Side-chain substitutions in a minibinder against a DUF4267 domain-containing protein

The starting design was a 67-residue minibinder that laid two helices across a largely helical target, a DUF4267 domain-containing protein from Actinomycetes. All structures and binding effects described here are computed predictions, and however reasonable they seem, none was measured.

Target sequence: MNRSEQQLTRLATAHGLFNLVGGLWPAVSVRAFELVFGRKTDRWLQRTTGGLLAGIGWAQLRASAEGDWRQARRIGAVAATTLLAIDLLYVPKGRIGKVYLADAACEAAWLAAWAVKTRNR

Starting binder sequence: DDDDDDDDELLELAYNMSKSRSTIFFKGPILQNNPGLSDETAQEIAEAIAKEVSDAGLKLAKKILKR

The two are predicted to dock like this:
């Protein structure tokens, strides 16, 4: 595997870690979940969306381990685009807090990194 | 010698991005659901939880990569 493909594979690993952590937190600790969200939170929805995101991260990591950075890019780009779109649609409407702009910046950065590293092949 | 240093930096960046995003996401709800807490205390709690989740995620990622 050449240096360009090594960089793309490592990008796949990094993005996969980011999505894994992003999805993992609702499932990791009952105490942390209750402290953050309290007793009123709709747990099934947060755990469902978290589980799907963690699964995406897992798939990216598996693709990276198998040398298939193209699959990791495909999966990651779909996830990042979806999350970025949600942030851009609902933050201005006031439906979700401004802190989601931090996520939008992260998702945009991942998409840019994929575009740059792919183009430099 | 130093071939992997730049690549370790990308993974470390992803870890730190994950931890920062999680801290930001946790702080607001912590304040909202625990109105007696100071902003400073809520930040500390959010950072502690974010670190725990990020460390767990990193450990799991390493296991997934080995397979």
């Amino acid at each position: 595997m050449n240096r360009s493909e090594q960089q793309l594979t490592r990008l796949a690993t990094a993005h996969g870690l980011f999505n894994l952590v992003g999805g993992l937190w609702p499932a990791v600790s009952v105490r942390a979940f209750e402290l953050v969200f309290g007793r009123k939170t709709d747990r099934w929805l947060q755990r469902t969306t978290g589980g799907l995101l963690a699964g995406i991260g897992w798939a990216q990591l598996r693709a990276s381990a198998e040398g298939d950075w193209r699959q990791a890019r495909r999966i990651g780009a779909v996830a990042a685009t979806t999350l970025l779109a949600i942030d851009l649609l609902y933050v201005p409407k006031g439906r979700i807090g401004k802190v989601y702009l931090a996520d939008a910046a992260c998702e945009a950065a991942w998409l840019a990194a994929w575009a740059v590293k792919t183009r430099n092949r | 010698d130093d071939d992997d240093d730049d690549d370790d930096e990308l993974l470390e960046l992803a870890y730190n991005m994950s931890k920062s995003r999680s801290t930001i996401f946790f702080k607001g709800p912590i304040l909202q659901n625990n109105p007696g807490l100071s902003d400073e205390t809520a930040q500390e709690i959010a950072e502690a939880i974010a670190k725990e989740v990020s460390d767990a995620g990193l450990k799991l990622a390493k296991k997934i990569l080995k397979r």

The binder's first helix ran from target Arg10, past target Phe18 and Trp110, to target Trp25, Val36, Val99 and Tyr100. Most contacts were hydrophobic, but binder Asp7 formed a salt bridge with target Arg10, and binder Arg21 paired with target Asp103 and Glu107. The second helix lay against target Leu17, Leu20, Trp58, Leu61 and Arg62. Each mutant was made from, and compared with, the best design so far, and every substitution was in the binder.

The p.Met17Lys/p.Phe25Ile mutant looked like a step backward in predicted binding. In the first helix, Met17 had rested against target Phe18, Cys106 and Trp110, whereas lysine only grazed Phe18. Phe25 had covered target Val99, Tyr100 and Asp103, whereas isoleucine kept only Tyr100. Lost hydrophobic packing was a likely cause, although the blame could not be divided between the substitutions.

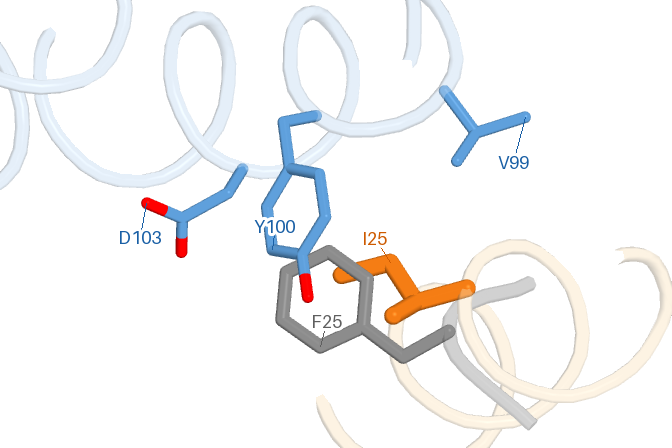
Binder p.Phe25Ile beside target Val99, Tyr100 and Asp103, with the old side chain gray, the new one orange and target residues blue. Each close-up shows one of several predicted models, with close polar atoms joined by dashes; the description keeps to bonds found in a majority of the models.

As a result of p.Ser22Trp, predicted affinity was lost. Ser22, in the first helix, had made no consistent contact. Tryptophan lay against target Gly22 and Trp25 and formed a hydrogen bond to the backbone of target Val21. These additions did not explain the loss, though the large ring may have been hard to accommodate.

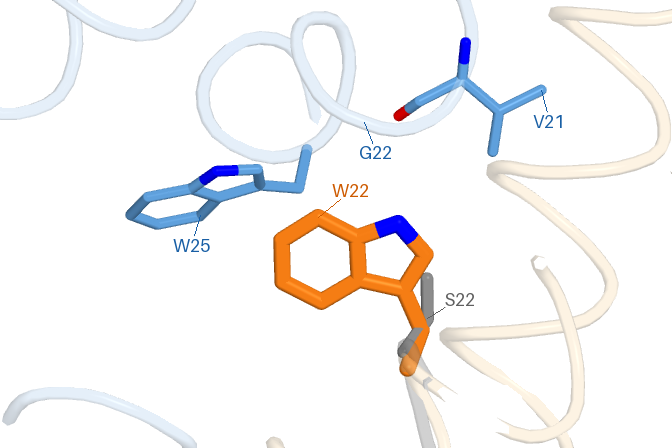
Binder p.Ser22Trp with target Val21, Gly22 and Trp25.

The p.Asp7Gln variant showed essentially unchanged binding in the model. Neutral glutamine still leaned on target Arg10 but could not keep the salt bridge. This ion pair at the end of the interface apparently contributed little, as is common where water competes for the charges.

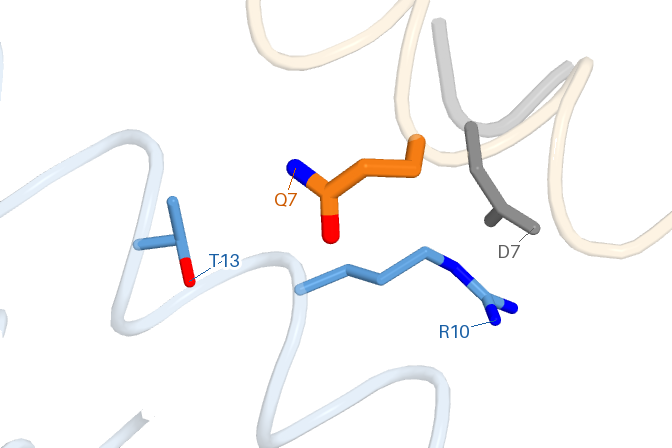
Binder p.Asp7Gln near target Arg10 and Thr13.

The p.Phe26Leu/p.Leu60Val mutant made little difference to predicted binding. Leu26 met target Trp25 and Val36 as phenylalanine had, and Val60, in the second helix, still reached target Leu20. Smaller hydrophobic side chains seemed adequate at both sites.

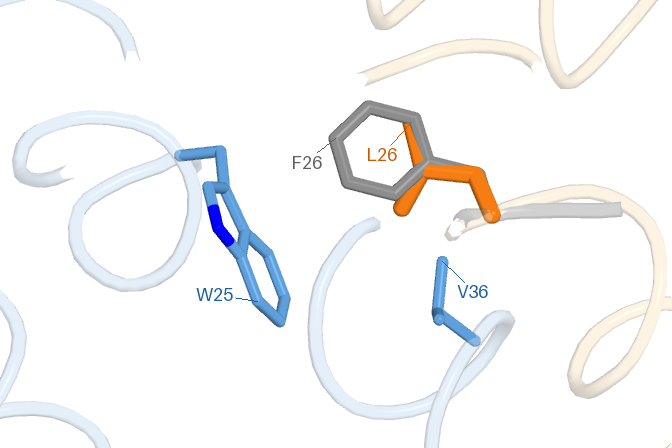
Binder p.Phe26Leu against target Trp25 and Val36.

With p.Arg21Ala/p.Ala61Val, computed affinity fell. Arg21 had packed against target Phe18 and Asp103, donated a hydrogen bond to the Phe18 backbone and formed its salt bridges. Alanine gave all this up and merely brushed target Cys106. Val61 kept target Leu61 and added target Leu17. Lost packing at position 21 or crowding at position 61 could have been responsible.

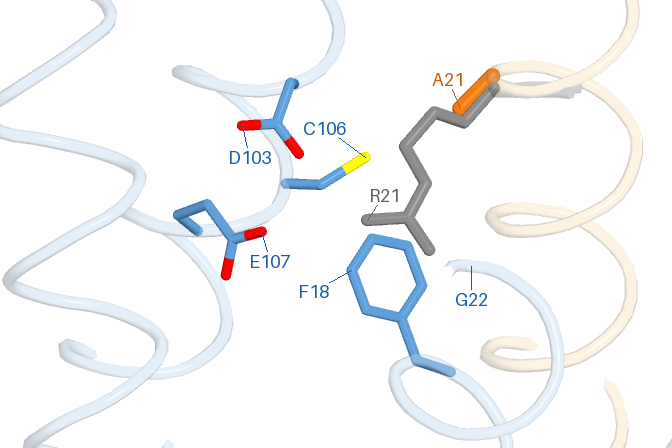
Binder p.Arg21Ala amid target Phe18, Asp103, Cys106 and Glu107.

The p.Arg67Gln variant showed improved predicted binding and became the best design so far. At the binder's C-terminus, both arginine and glutamine made a backbone hydrogen bond to target Arg62, so that contact did not explain the gain. Removing a positive charge near the target arginine may have relieved repulsion.

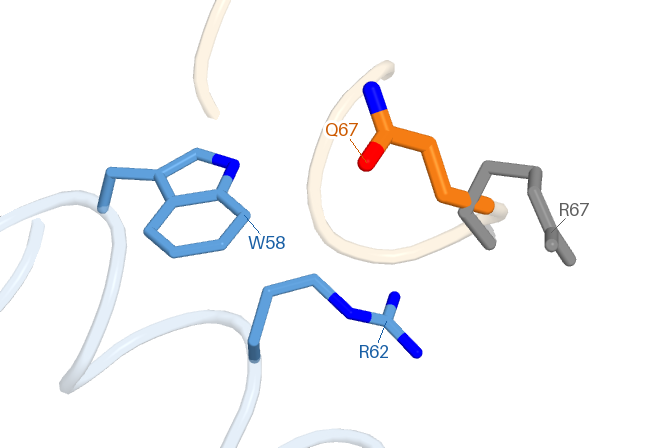
Binder p.Arg67Gln near target Trp58 and Arg62.

The p.Ala14Gly/p.Ser22Trp mutant, built on the Gln67 design, looked like a large step backward in the model. Binder Ala14 had fitted against target Ala14 and Trp110, which glycine scarcely reached. Trp22 again lay on target Gly22 and Trp25. Binder Leu10 also lost target Ala14, and binder Ile24 lost target Val99, suggesting a disturbance along the first helix.

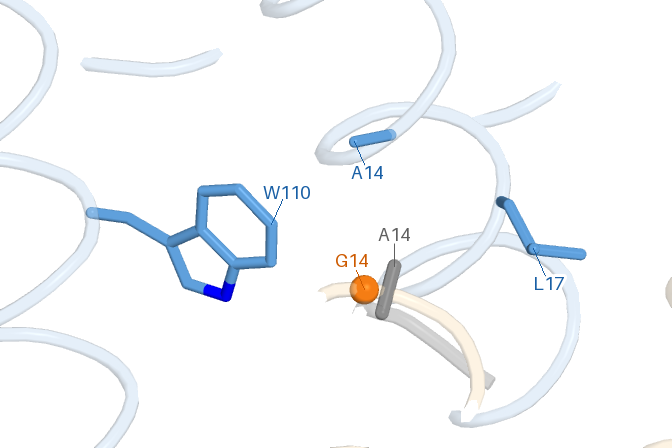
Binder p.Ala14Gly with target Ala14, Leu17 and Trp110.

As a result of p.Ser22Trp alone, the Gln67 design lost a great deal of predicted affinity. Serine had only skimmed target Val21, while tryptophan pressed against target Gly22 and Trp25. Tryptophan was thus unfavorable in both backgrounds, perhaps because a helix surface at a glycine suits a close approach that a bulky ring obstructs.

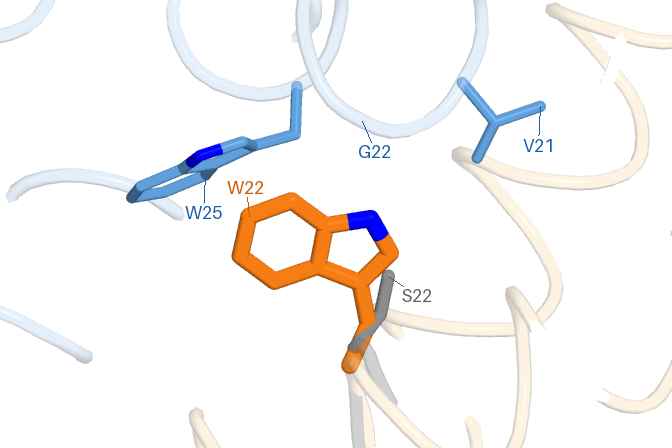
Binder p.Ser22Trp beside target Val21, Gly22 and Trp25.

The p.Leu10Ala variant showed about the same modelled binding. Binder Leu10 had touched target Arg10, Leu11 and Ala14, and alanine kept only faint contact with Arg10 and Ala14. Nearby, binder Leu11 gained target Thr13 and binder Ala14 gained target Leu17, which may have compensated. The substitution was not retained.

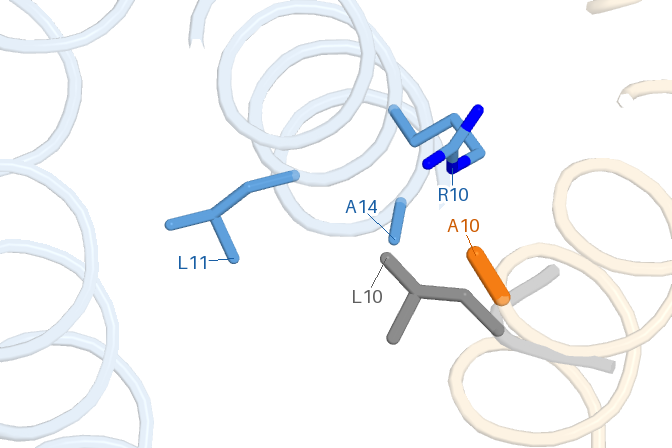
Binder p.Leu10Ala facing target Arg10, Leu11 and Ala14.

The p.Ala14Gly mutant looked like a setback for predicted binding. Without the methyl group, packing on target Ala14 and Trp110 gave way to slight contact with target Ala14 and Leu17. Binder Leu10 and Leu11 also lost their respective contacts with those last two residues. With these neighbors, glycine seemed to loosen the local fit.

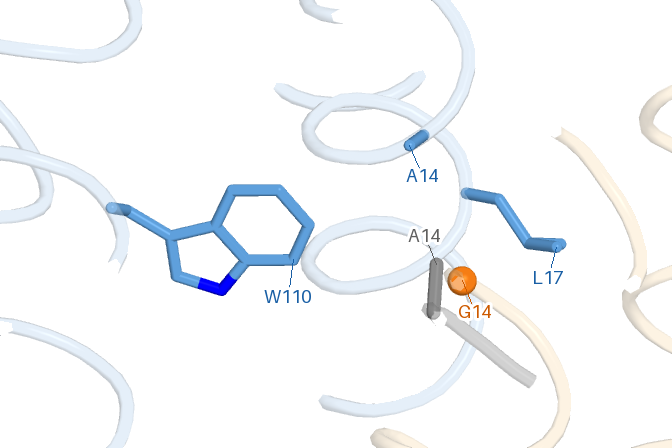
Binder p.Ala14Gly near target Ala14, Leu17 and Trp110.

As a result of p.Arg21Glu, predicted affinity was neither gained nor lost. Glutamate gave up the salt bridges and the hydrogen bond, and put a negative charge near target Asp103, yet it still packed on target Phe18 and Asp103. This suggested that filling the site mattered more than charge, although the contacts did not show why the repulsion was tolerated.

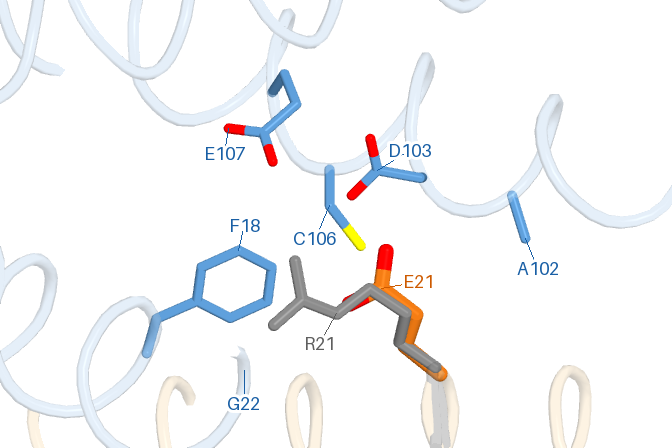
Binder p.Arg21Glu amid target Phe18, Asp103 and Glu107.

The p.Arg21Glu/p.Phe26Leu variant likewise showed unchanged binding in the model. Glu21 packed as in the single mutant and formed a hydrogen bond to the backbone of target Asp103, despite the like charges. Leu26 preserved the contacts with target Trp25 and Val36, while binder Ile49 lost target Ala32. Arg21 and Phe26 stayed in the design.

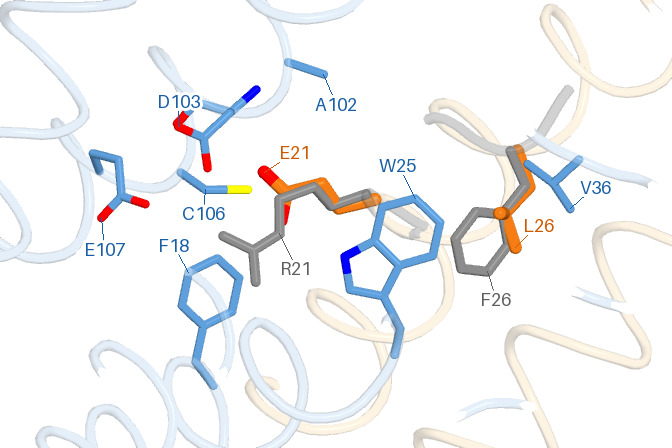
Binder p.Arg21Glu/p.Phe26Leu with target Phe18, Trp25, Val36, Asp103 and Glu107.

The p.Leu10Phe/p.Leu58Phe mutant looked weaker in the prediction. Phe10 kept target Arg10 but exchanged target Leu11 and Ala14 for the polar Gln7. Phe58, in the second helix, met target Leu17 just as leucine had. Either ring may have fitted poorly, and neither was tested alone.

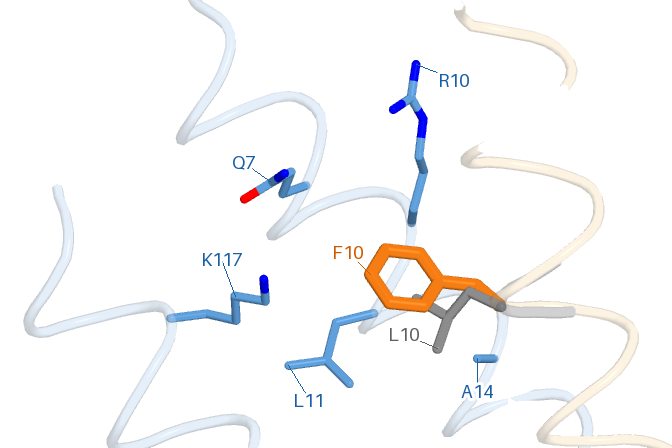
Binder p.Leu10Phe near target Gln7, Arg10, Leu11 and Ala14.

With p.Ser18Ala/p.Pro29Phe, predicted affinity was gained, and both substitutions were carried forward. Ala18 kept target Val21 and added target Phe18. Pro29 had touched only target Val36, whereas phenylalanine also reached target Phe37, Val99 and Tyr100. Binder Arg21 lost its hydrogen bond to the target backbone. Broader hydrophobic packing probably helped, and replacing serine and proline may have steadied the first helix, but neither substitution could be credited separately.

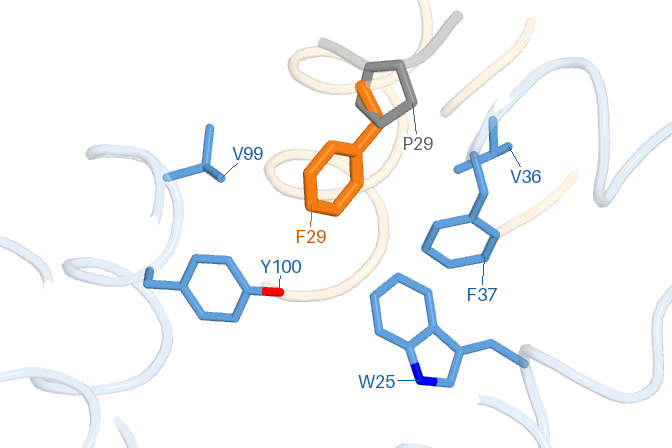
Binder p.Pro29Phe among target Val36, Phe37, Val99 and Tyr100.

The p.Leu11Ile/p.Ile30Met variant showed no clear change in computed binding. Position 11 shifted from target Leu17 to target Thr13 and Ala14, and Met30 kept target Leu35 but lost Val36. Binder Asp3 and Asp6 both lost contact with target Arg10, again suggesting that the acidic end added little.

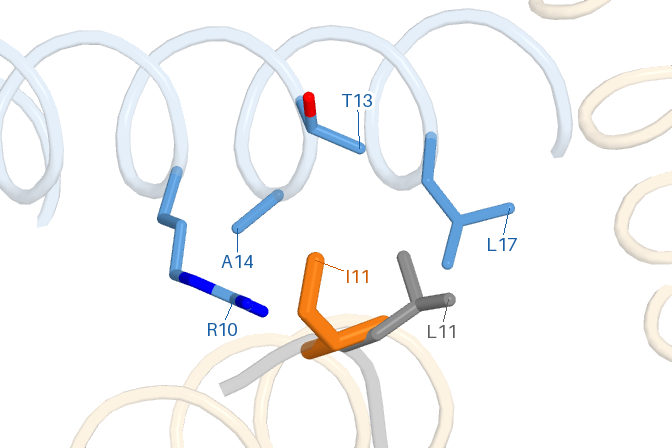
Binder p.Leu11Ile beside target Thr13, Ala14 and Leu17.

The p.Ala56Leu mutant looked like an even trade in the model. In the second helix, leucine rested on target Leu24, which alanine had hardly reached, and binder Val53 gained target Val21. However, binder Leu60 lost target Leu20 and binder Asp3 lost target Arg10, so gains and losses may have cancelled.

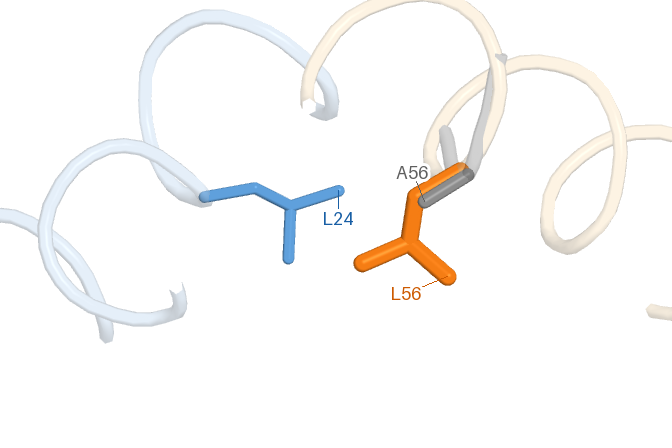
Binder p.Ala56Leu against target Leu24.

As a result of p.Leu10Ala/p.Ala14Gly, predicted affinity rose, and the pair was kept. Ala10 held target Arg10 and traded target Ala14 for Thr13. Gly14 gave up packing on target Ala14 and Trp110, only grazing target Ala14, Leu17 and Phe18. Binder Leu11 gained target Thr13, binder Leu13 gained target Ala14, and binder Arg21 recovered its hydrogen bond, while binder Asp3 and Asp7 left target Arg10.

Tested singly, these substitutions had been neutral and unfavorable, respectively. Shrinking both residues on one helical face may have let the helix settle differently, although the Ala18 and Phe29 now present could also have altered their effect.

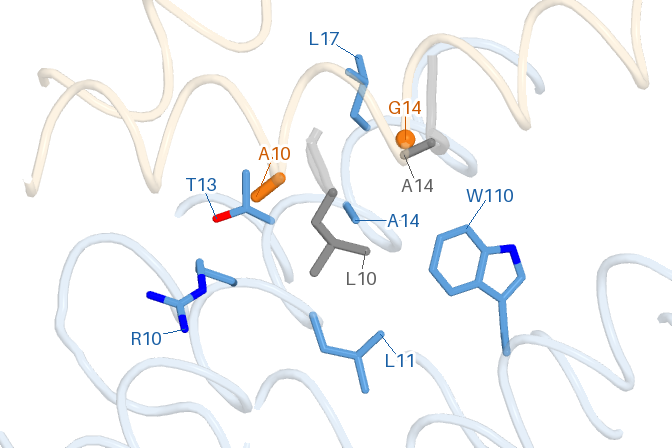
Binder p.Leu10Ala/p.Ala14Gly with target Arg10, Thr13, Ala14, Leu17 and Trp110.

The p.Phe25Met/p.Ala56Leu variant showed unchanged predicted binding and was not adopted. Methionine lost target Asp103 but kept target Trp25, Val99 and Tyr100, so a long, flexible hydrophobic chain seemed able to replace the ring. Leu56 again reached target Leu24 while binder Leu60 lost target Leu20.

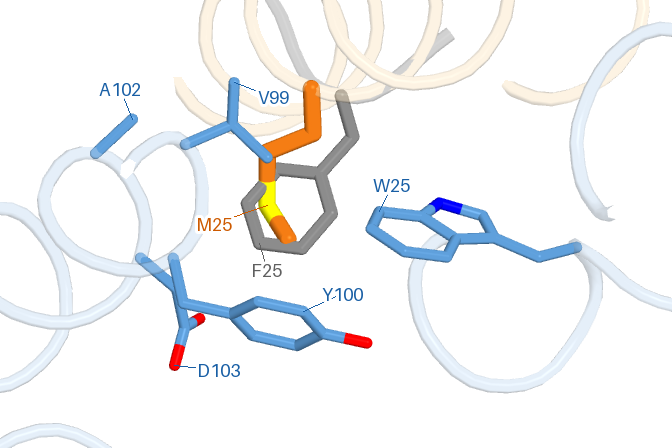
Binder p.Phe25Met among target Trp25, Val99, Tyr100 and Asp103.

The best design overall carried p.Leu10Ala/p.Ala14Gly/p.Ser18Ala/p.Pro29Phe/p.Arg67Gln. It was predicted to bind far better than the starting design, and its interface was modelled with confidence.

Final binder sequence: DDDDDDDDEALELGYNMAKSRSTIFFKGFILQNNPGLSDETAQEIAEAIAKEVSDAGLKLAKKILKQ

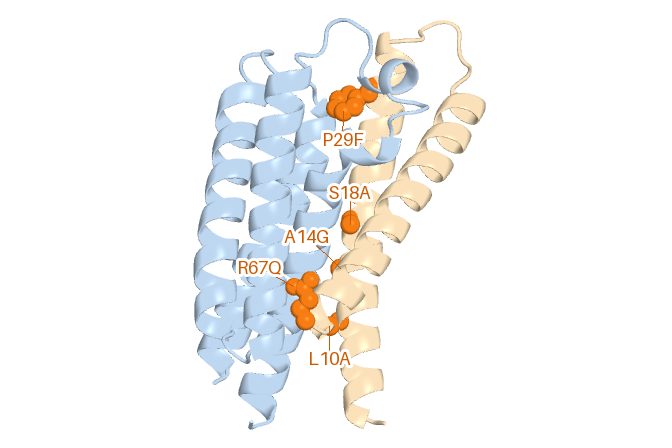
The whole final complex, with the target pale blue, the binder pale orange and side chains that differ from the start shown as orange spheres.

For this target, the predictions favored a mainly hydrophobic interface carried by the first helix. They favored methionine at binder position 17 against target Phe18, Cys106 and Trp110, phenylalanine or methionine at 25, and phenylalanine or leucine at 26. Phenylalanine at 29, spanning target Val36, Phe37, Val99 and Tyr100, was favored together with alanine at 18. Position 21 accepted arginine or glutamate, both long enough to reach target Phe18 and Asp103. The second helix supplied aliphatic contacts through Val53, Leu60, Ala61, Ile64 and Leu65, and neutral glutamine was preferred at 67, near target Arg62.

Small residues were favored elsewhere: serine at 22, where it formed a hydrogen bond to target Trp25 in the final model, and alanine at 10 paired with glycine at 14. The predictions argued against tryptophan at 22, against glycine at 14 beside leucine at 10, and against the pairs Lys17 with Ile25, Ala21 with Val61, and Phe10 with Phe58. Throughout, they appeared to favor side chains that fitted the available space over salt bridges or added bulk.